Changing a minibinder against a Bacteroidota thioesterase domain-containing protein

The target is a thioesterase domain-containing protein from Bacteroidota.

Target sequence: MIFTQRTYLKYSLLCTKMKNNILNKYNQTNQFGKFLDLILIEANPGEVKYSVNVKKQHLATVKSAHGGFISAIFDQVVGTAALSQSMNQDKLVSTVEFKINYLKPVYLNDTLLGHGLVIKSGKRLYTVKGEIYNQNKELIATGIATLNAYPYDKSDMNL

Starting minibinder sequence: SPPDMSDEEFSALVDRVEAAYENEGVSEALRVLVEAMREDGWPYGDELYELFETHPNEDDLVLIRADEVIAEALRRQIAEEAAQ

Backbone model:
Amino acid sequence: MIFTQRTYLKYSLLCTKMKNNILNKYNQTNQFGKFLDLILIEANPGEVKYSVNVKKQHLATVKSAHGGFISAIFDQVVGTAALSQSMNQDKLVSTVEFKINYLKPVYLNDTLLGHGLVIKSGKRLYTVKGEIYNQNKELIATGIATLNAYPYDKSDMNL
Amino acid sequence: SPPDMSDEEFSALVDRVEAAYENEGVSEALRVLVEAMREDGWPYGDELYELFETHPNEDDLVLIRADEVIAEALRRQIAEEAAQ
């Protein structure tokens, strides 16, 4: 087999385009993300931004959002940021751990912006920063996640 | 080992896959790709085609596995050329 650099670049650009399309489709069909009303507003390799409006199903009290909802936003944001980079290397990700600090209360009708950014990636491990802001650009939560990047491995594909 | 394929033949395959992507979407592009990989004798070509046929909602899986095969073929070619 003989590949020129030009032909490989042509393939690589097409492959990247198709991977990005699948990532966007994943976000459109993500049932948990739909339950949370997460809207992907920006995606680049290793960096994503999500928007979400706080609705009644997200509340812990009459007015205040559940901390678990905030953690779910964080998890989605850091996971997708890692995936948006790892797919270009033909790898999937799973969360190993994260630590989140809740800095400000979140209320019904707040609009939240979640930002995930890969700050370091090795062959297997991704370190991802997550930040969540409200409509007043106040930081309401922040944290660091570690994700494991792995090839999709069903035993049948190691045939 | 990768198929015995010229640069022009690979470029033509890429063109066909791209046309399918533009006209029909990712799933049709993958069908064109994995059918060609099976027919042209790529490593895991039969398995990739079977994966596509049996997993219609897993385009991410199919694309990742097909790309792994192609990327490995390129890595081997680069290594062979560097050893000359």

All structures and effects on binding described here come from computation, not measurement.

The first trial is F10->Y. In the binder's first helix, F10 rests against the target's F3, T7 and Y11. The variant is predicted to bind more weakly, and the starting sequence remains the working design. No reliable bound structure emerges, so the cause is uncertain, though the added hydroxyl may be hard to accommodate among these largely nonpolar contacts.

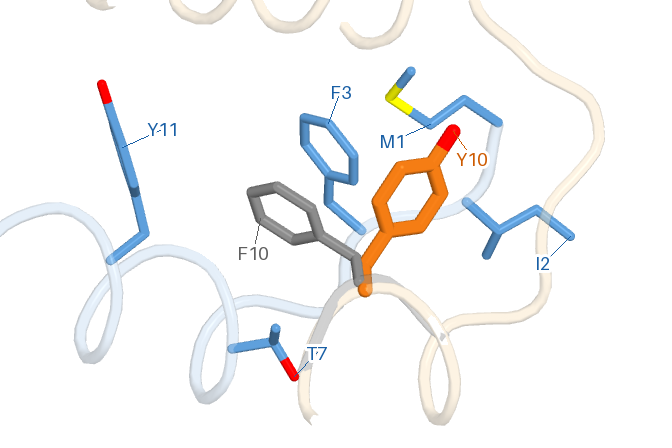
F10->Y near target M1, I2, F3, T7 and Y11, with the old side chain gray, the new one orange and target residues blue. The close-ups each come from a single predicted structure, whose polar contacts are dashed; the description keeps to bonds found in a majority of the models.

The next trial is N57->D/D60->W. Binder N57, in a loop, has no consistent partner, while D60, in the fourth helix, only grazes target I22 and M87. Computed binding goes up sharply, and both changes enter the working design. D57 forms a salt bridge with target K154. W60 lies against target K19, I22, L23, S84 and M87 and hydrogen-bonds to the backbone of S84. Tryptophan suits such a site because it offers a broad nonpolar face along with a ring NH. It probably fills space that aspartate left empty, but the trial cannot divide the gain between the two changes.

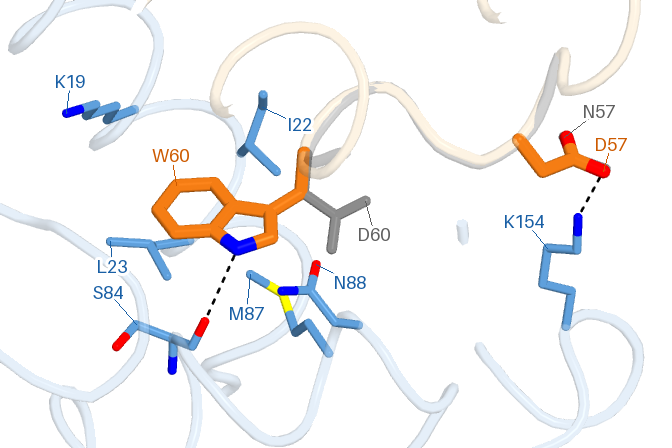
N57->D/D60->W with target K19, I22, L23, S84, M87, N88 and K154.

In F10->L/D67->N, the aromatic ring at binder position 10 is replaced along with an acid in the fourth helix. That acid, D67, hydrogen-bonds to target Y11, touches C15 and forms a salt bridge with K19. The pair is predicted to be highly deleterious and is set aside. The binder shifts on the target, L10 reaches F3 and T7 but not Y11, and N67 only brushes Y11 and C15. Both changes loosen contact with target Y11, and either could contribute.

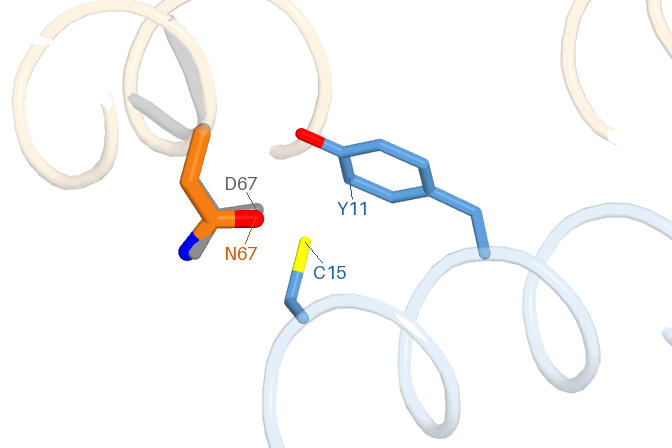
D67->N beside target Y11 and C15.

D67->N is then tried alone, altering the binder's partner for target Y11, C15 and K19. Computed binding again drops steeply, so D67 stays. Asparagine still hydrogen-bonds to Y11, but the K19 salt bridge and the C15 contact are gone. Because asparagine is nearly the same shape as aspartate, this comparison points to the negative charge as the important feature.

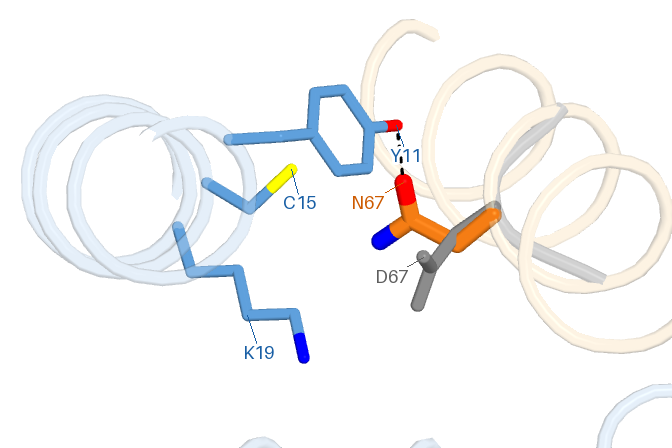
D67->N with target Y11, C15 and K19.

W42->Y/E58->Q changes two binder loop residues. W42 touches target M1, and E58 sits near target D90, which has the same charge. This variant is predicted to bind far more weakly and is dropped. It yields no trustworthy complex to inspect. Any relief of charge repulsion is apparently not enough, and the loss cannot be assigned to either change.

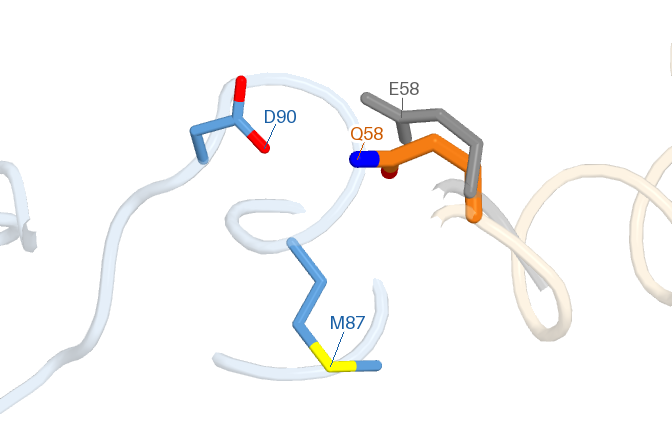
E58->Q near target M87 and D90.

L30->F enlarges a residue in the binder's second helix that contacts target M18. The change is predicted to be very damaging, and leucine is retained. F30 still touches M18, but farther away binder D7 loses contacts with target T4 and T7, and binder S11 loses a backbone hydrogen bond to K10. The bulkier ring may disturb how the first helix sits, although the local contacts do not explain the loss.

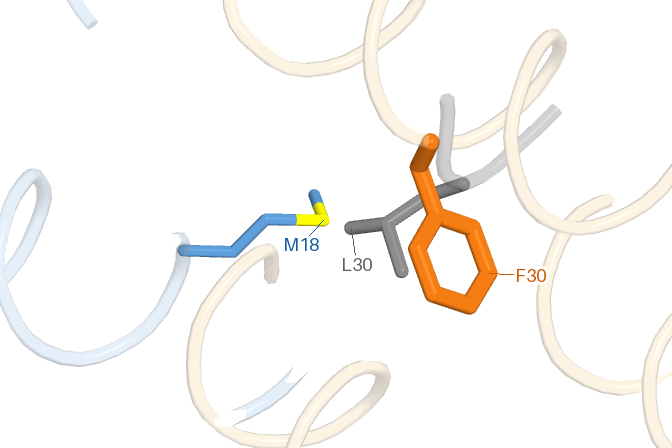
L30->F beside target M18.

D67->F puts an aromatic ring where the binder's aspartate meets target Y11, C15 and K19. Computed binding falls a long way, leaving the working design unchanged. The bound arrangement is too uncertain to read, but phenylalanine can supply neither the hydrogen bond nor the salt bridge, and its bulk may also crowd the site.

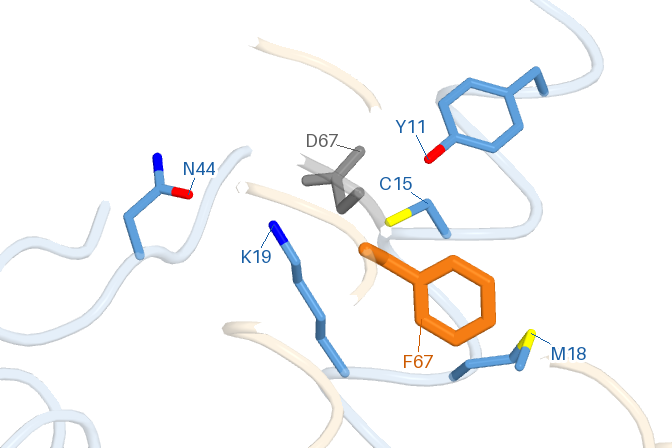
D67->F among target Y11, C15, M18, K19 and N44.

V26->A/D67->L shortens a valine in the binder's second helix, which rests on target M18 and I22, and replaces the acid paired with target K19. Much weaker binding is predicted, and neither change is kept. No dependable structure results. Losing the charge at 67 could be sufficient, given the asparagine result, so this trial says little about alanine at 26.

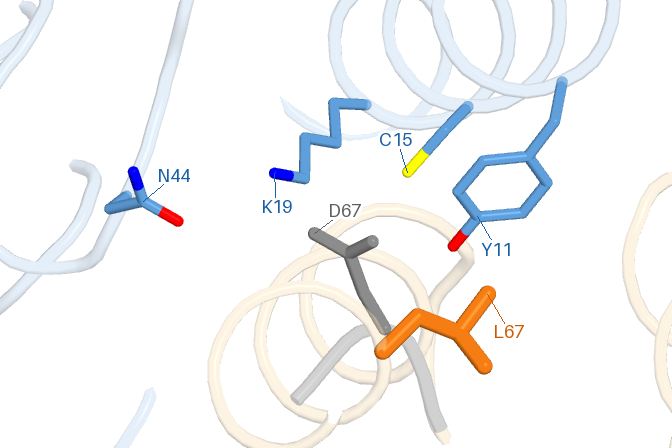
D67->L with target Y11, C15, K19 and N44.

E18->K/L30->K introduces two lysines. In the binder's first helix, E18 touches target L14 and forms a salt bridge with K17, while L30 contacts target M18. The combination is predicted to be strongly deleterious and is discarded. With no convincing complex, only chemistry offers a guide: one lysine would face the like charge of target K17, and the other would put a charge against a nonpolar methionine.

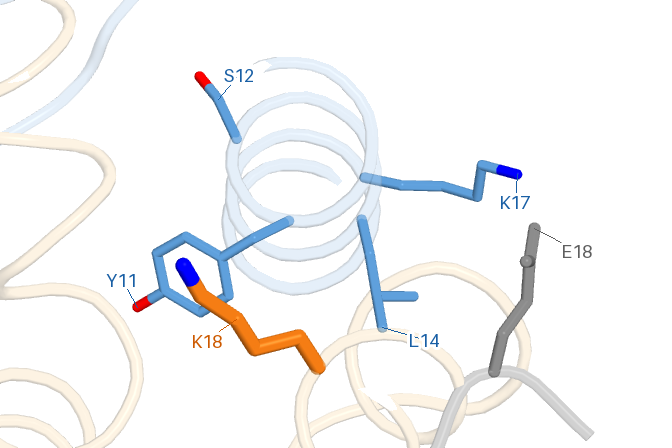
E18->K near target Y11, S12, L14 and K17.

E18->M/I64->V makes the binder's partner for target L14 and K17 uncharged, and trims a fourth-helix isoleucine that touches target P45. Computed binding goes down substantially, so both original residues stay. V64 still reaches P45, whereas the methionine at 18 makes only glancing contact with K17. The missing salt bridge and L14 contact are plausible causes, though the smaller valine may share the blame.

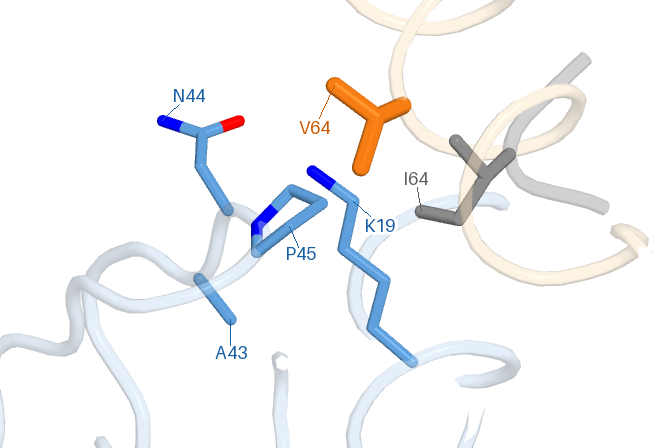
I64->V with target K19, A43, N44 and P45.

E18->L/W60->Y again replaces the binder glutamate beside target L14 and K17, together with the tryptophan spanning target K19, I22, L23, S84 and M87. The variant is predicted to bind more weakly and is not adopted. L18 keeps the L14 contact but cannot form a salt bridge. Y60 preserves the hydrogen bond to the S84 backbone and reaches N88, while losing K19. Tyrosine thus reproduces much of what tryptophan does, and the cost could come from either position.

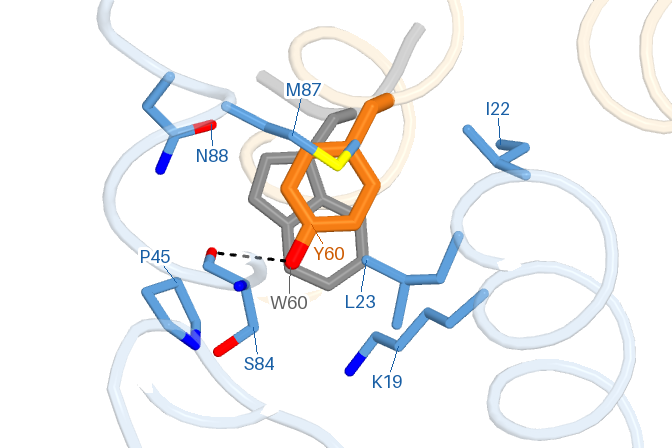
W60->Y among target K19, I22, L23, P45, S84, M87 and N88.

F10->L/W60->F shrinks two binder aromatics, one on target F3, T7 and Y11 and the other at the site around target I22 and M87. Computed binding declines, and the working design stands. L10 again misses Y11. F60 touches the same residues as tryptophan but has no donor for the S84 backbone. Each change gives up an interaction, and both may matter.

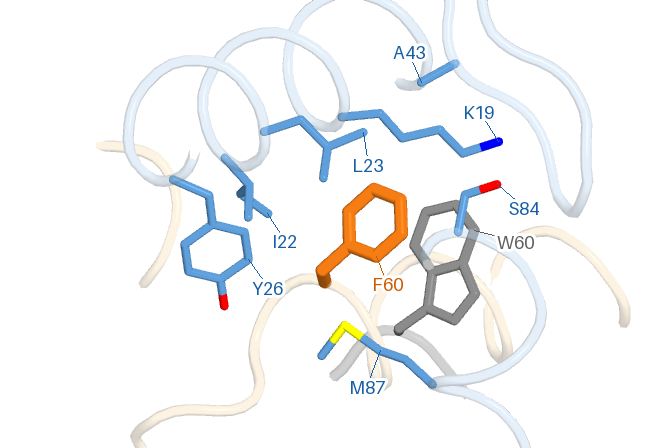
W60->F among target K19, I22, L23, Y26, A43, S84 and M87.

D67->L is now tested without an accompanying change, replacing the binder's link to target Y11, C15 and K19. It is predicted to be severely damaging and is rejected. No reliable placement of the binder is found. Leucine at 67 is therefore enough for a large predicted loss even with V26 intact, consistent with a need for charge here.

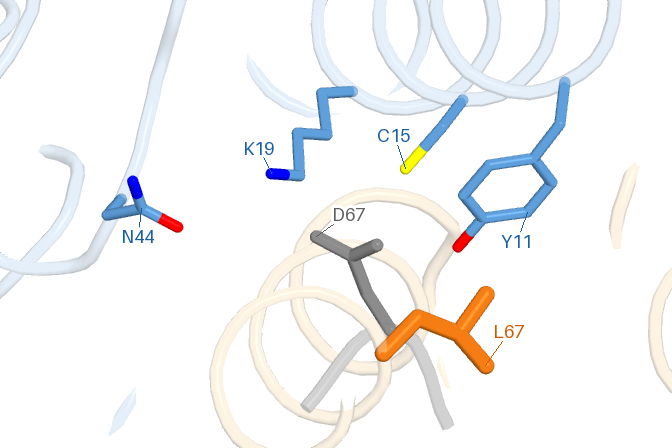
D67->L near target Y11, C15, K19 and N44.

D59->Q alters a residue near the start of the binder's fourth helix, where aspartate touches target I22. The variant is predicted to bind more tightly and becomes the working design. Q59 keeps the I22 contact and adds a hydrogen bond to target K25. An acid might seem the natural partner for lysine, but D59 made no such contact. Glutamine's extra length probably brings its polar tip within reach.

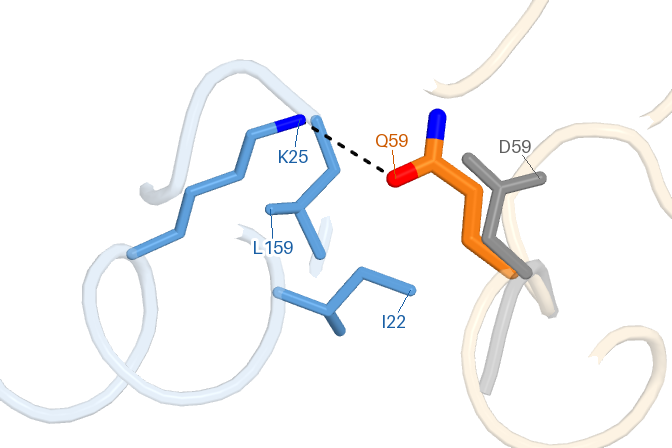
D59->Q with target I22, K25 and L159.

D57->S/W60->F replaces the binder loop aspartate that touches target K154, along with the tryptophan that hydrogen-bonds to target S84 and lies against its nonpolar neighbors. Computed binding goes down markedly, and both changes are left behind. S57 finds no lasting partner, and F60 loses S84 altogether. A salt bridge that binder E58 makes with K154 in the working design also disappears. The acidic loop and the tryptophan may together hold this end of the binder in place.

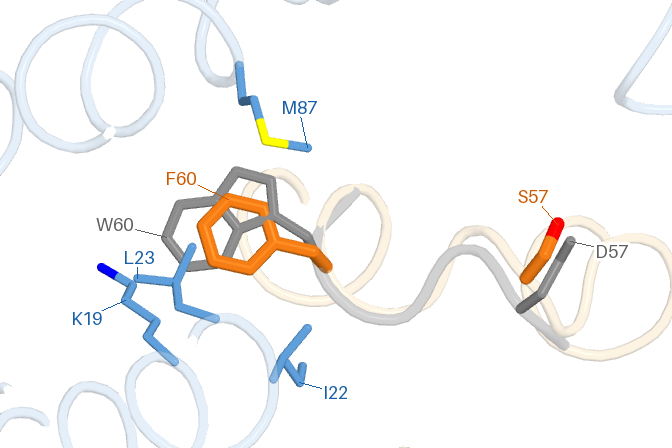
D57->S/W60->F with target K19, I22, L23 and M87.

D7->K/I70->L involves the first and fourth helices. Binder D7 hydrogen-bonds to target T4 and T7 and makes a backbone hydrogen bond with I2, while I70 rests on target Y11. The pair is predicted to be deleterious and is not carried forward. L70 maintains the Y11 contact, but K7 merely touches T4, and binder P2 and P3 lose target M1. Lysine cannot accept hydrogen bonds through its side chain as aspartate does, making it the likelier cause, although it is not tested alone.

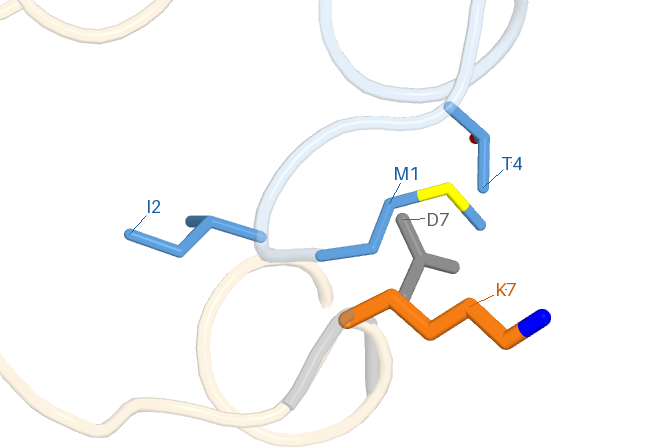
D7->K near target M1, I2 and T4.

W60->S/I70->M exchanges the binder's tryptophan, which contacts target K19, I22, L23, S84 and M87, for a small polar residue, and varies the isoleucine on target Y11. Far weaker binding is predicted, so the working design is kept. M70 still touches Y11, but S60 scarcely reaches I22 and M87, much like the original aspartate. The emptied site is the most likely explanation, with an unknown contribution from methionine.

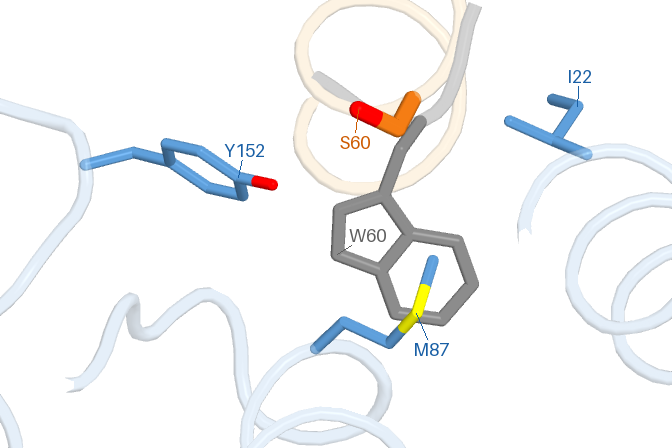
W60->S with target I22, M87 and Y152.

S11->D/D67->L changes a serine in the binder's first helix that hydrogen-bonds to target K10, plus the aspartate bonded to target Y11 and K19. Computed binding drops heavily, and the variant is set aside. D11 does form a salt bridge with K10, and L67 lies against Y11, C15 and K19 without any polar bond to them. Neither the new bridge nor this nonpolar contact appears to make up for losing aspartate at 67.

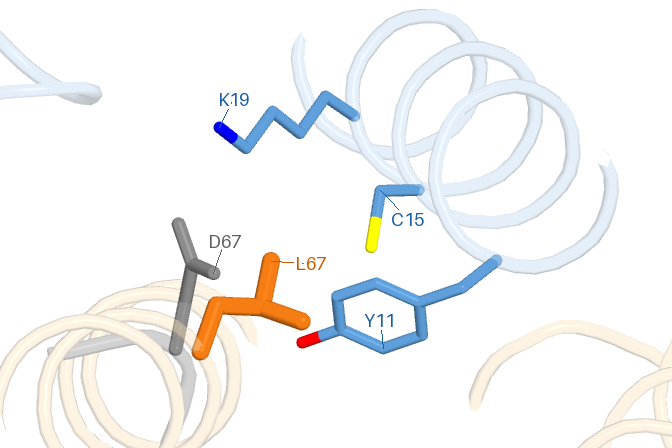
D67->L beside target Y11, C15 and K19.

The best design overall carries N57->D/D59->Q/D60->W. It is predicted to bind much more tightly than the starting minibinder, and its interface is modelled with confidence.

Final sequence: SPPDMSDEEFSALVDRVEAAYENEGVSEALRVLVEAMREDGWPYGDELYELFETHPDEQWLVLIRADEVIAEALRRQIAEEAAQ

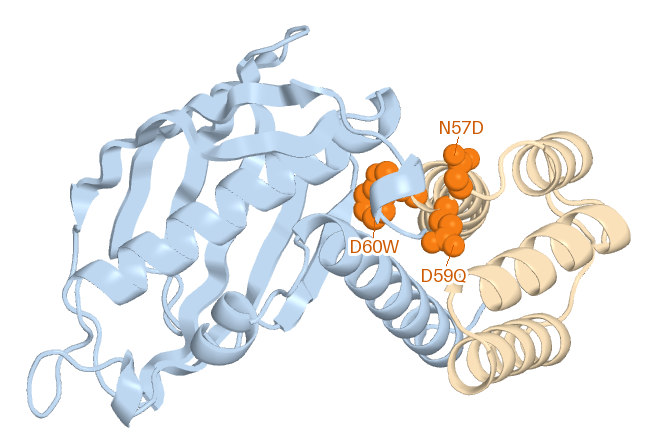
The final complex, with the target pale blue, the binder pale orange and the side chains that differ from the start as orange spheres.

The predictions favor a binder that combines nonpolar coverage of this target with well-placed polar groups. The clearest preference is for aspartate at binder position 67, facing target Y11 and K19, since asparagine, leucine and phenylalanine each cause a large predicted loss on their own. Position 60 appears to want a large aromatic that covers target I22, L23 and M87 and donates a hydrogen bond to the S84 backbone. Tryptophan does both, though it was only ever varied alongside other changes. Nearby, the predictions favor glutamine at 59 to reach target K25 and, less directly, an acidic loop at 57 and 58 beside K154.

Elsewhere they favor keeping binder F10 on target F3, T7 and Y11, and binder L30 on target M18, where tyrosine and phenylalanine respectively lower computed binding. Paired changes also suggest keeping binder D7 for its hydrogen bonds to target T4 and T7, and E18 for its salt bridge with target K17. The things to avoid are neutralizing or reversing the acids that have partners, leaving the site at 60 unfilled, and adding bulk at 10 or 30, where a nonpolar side chain already makes contact.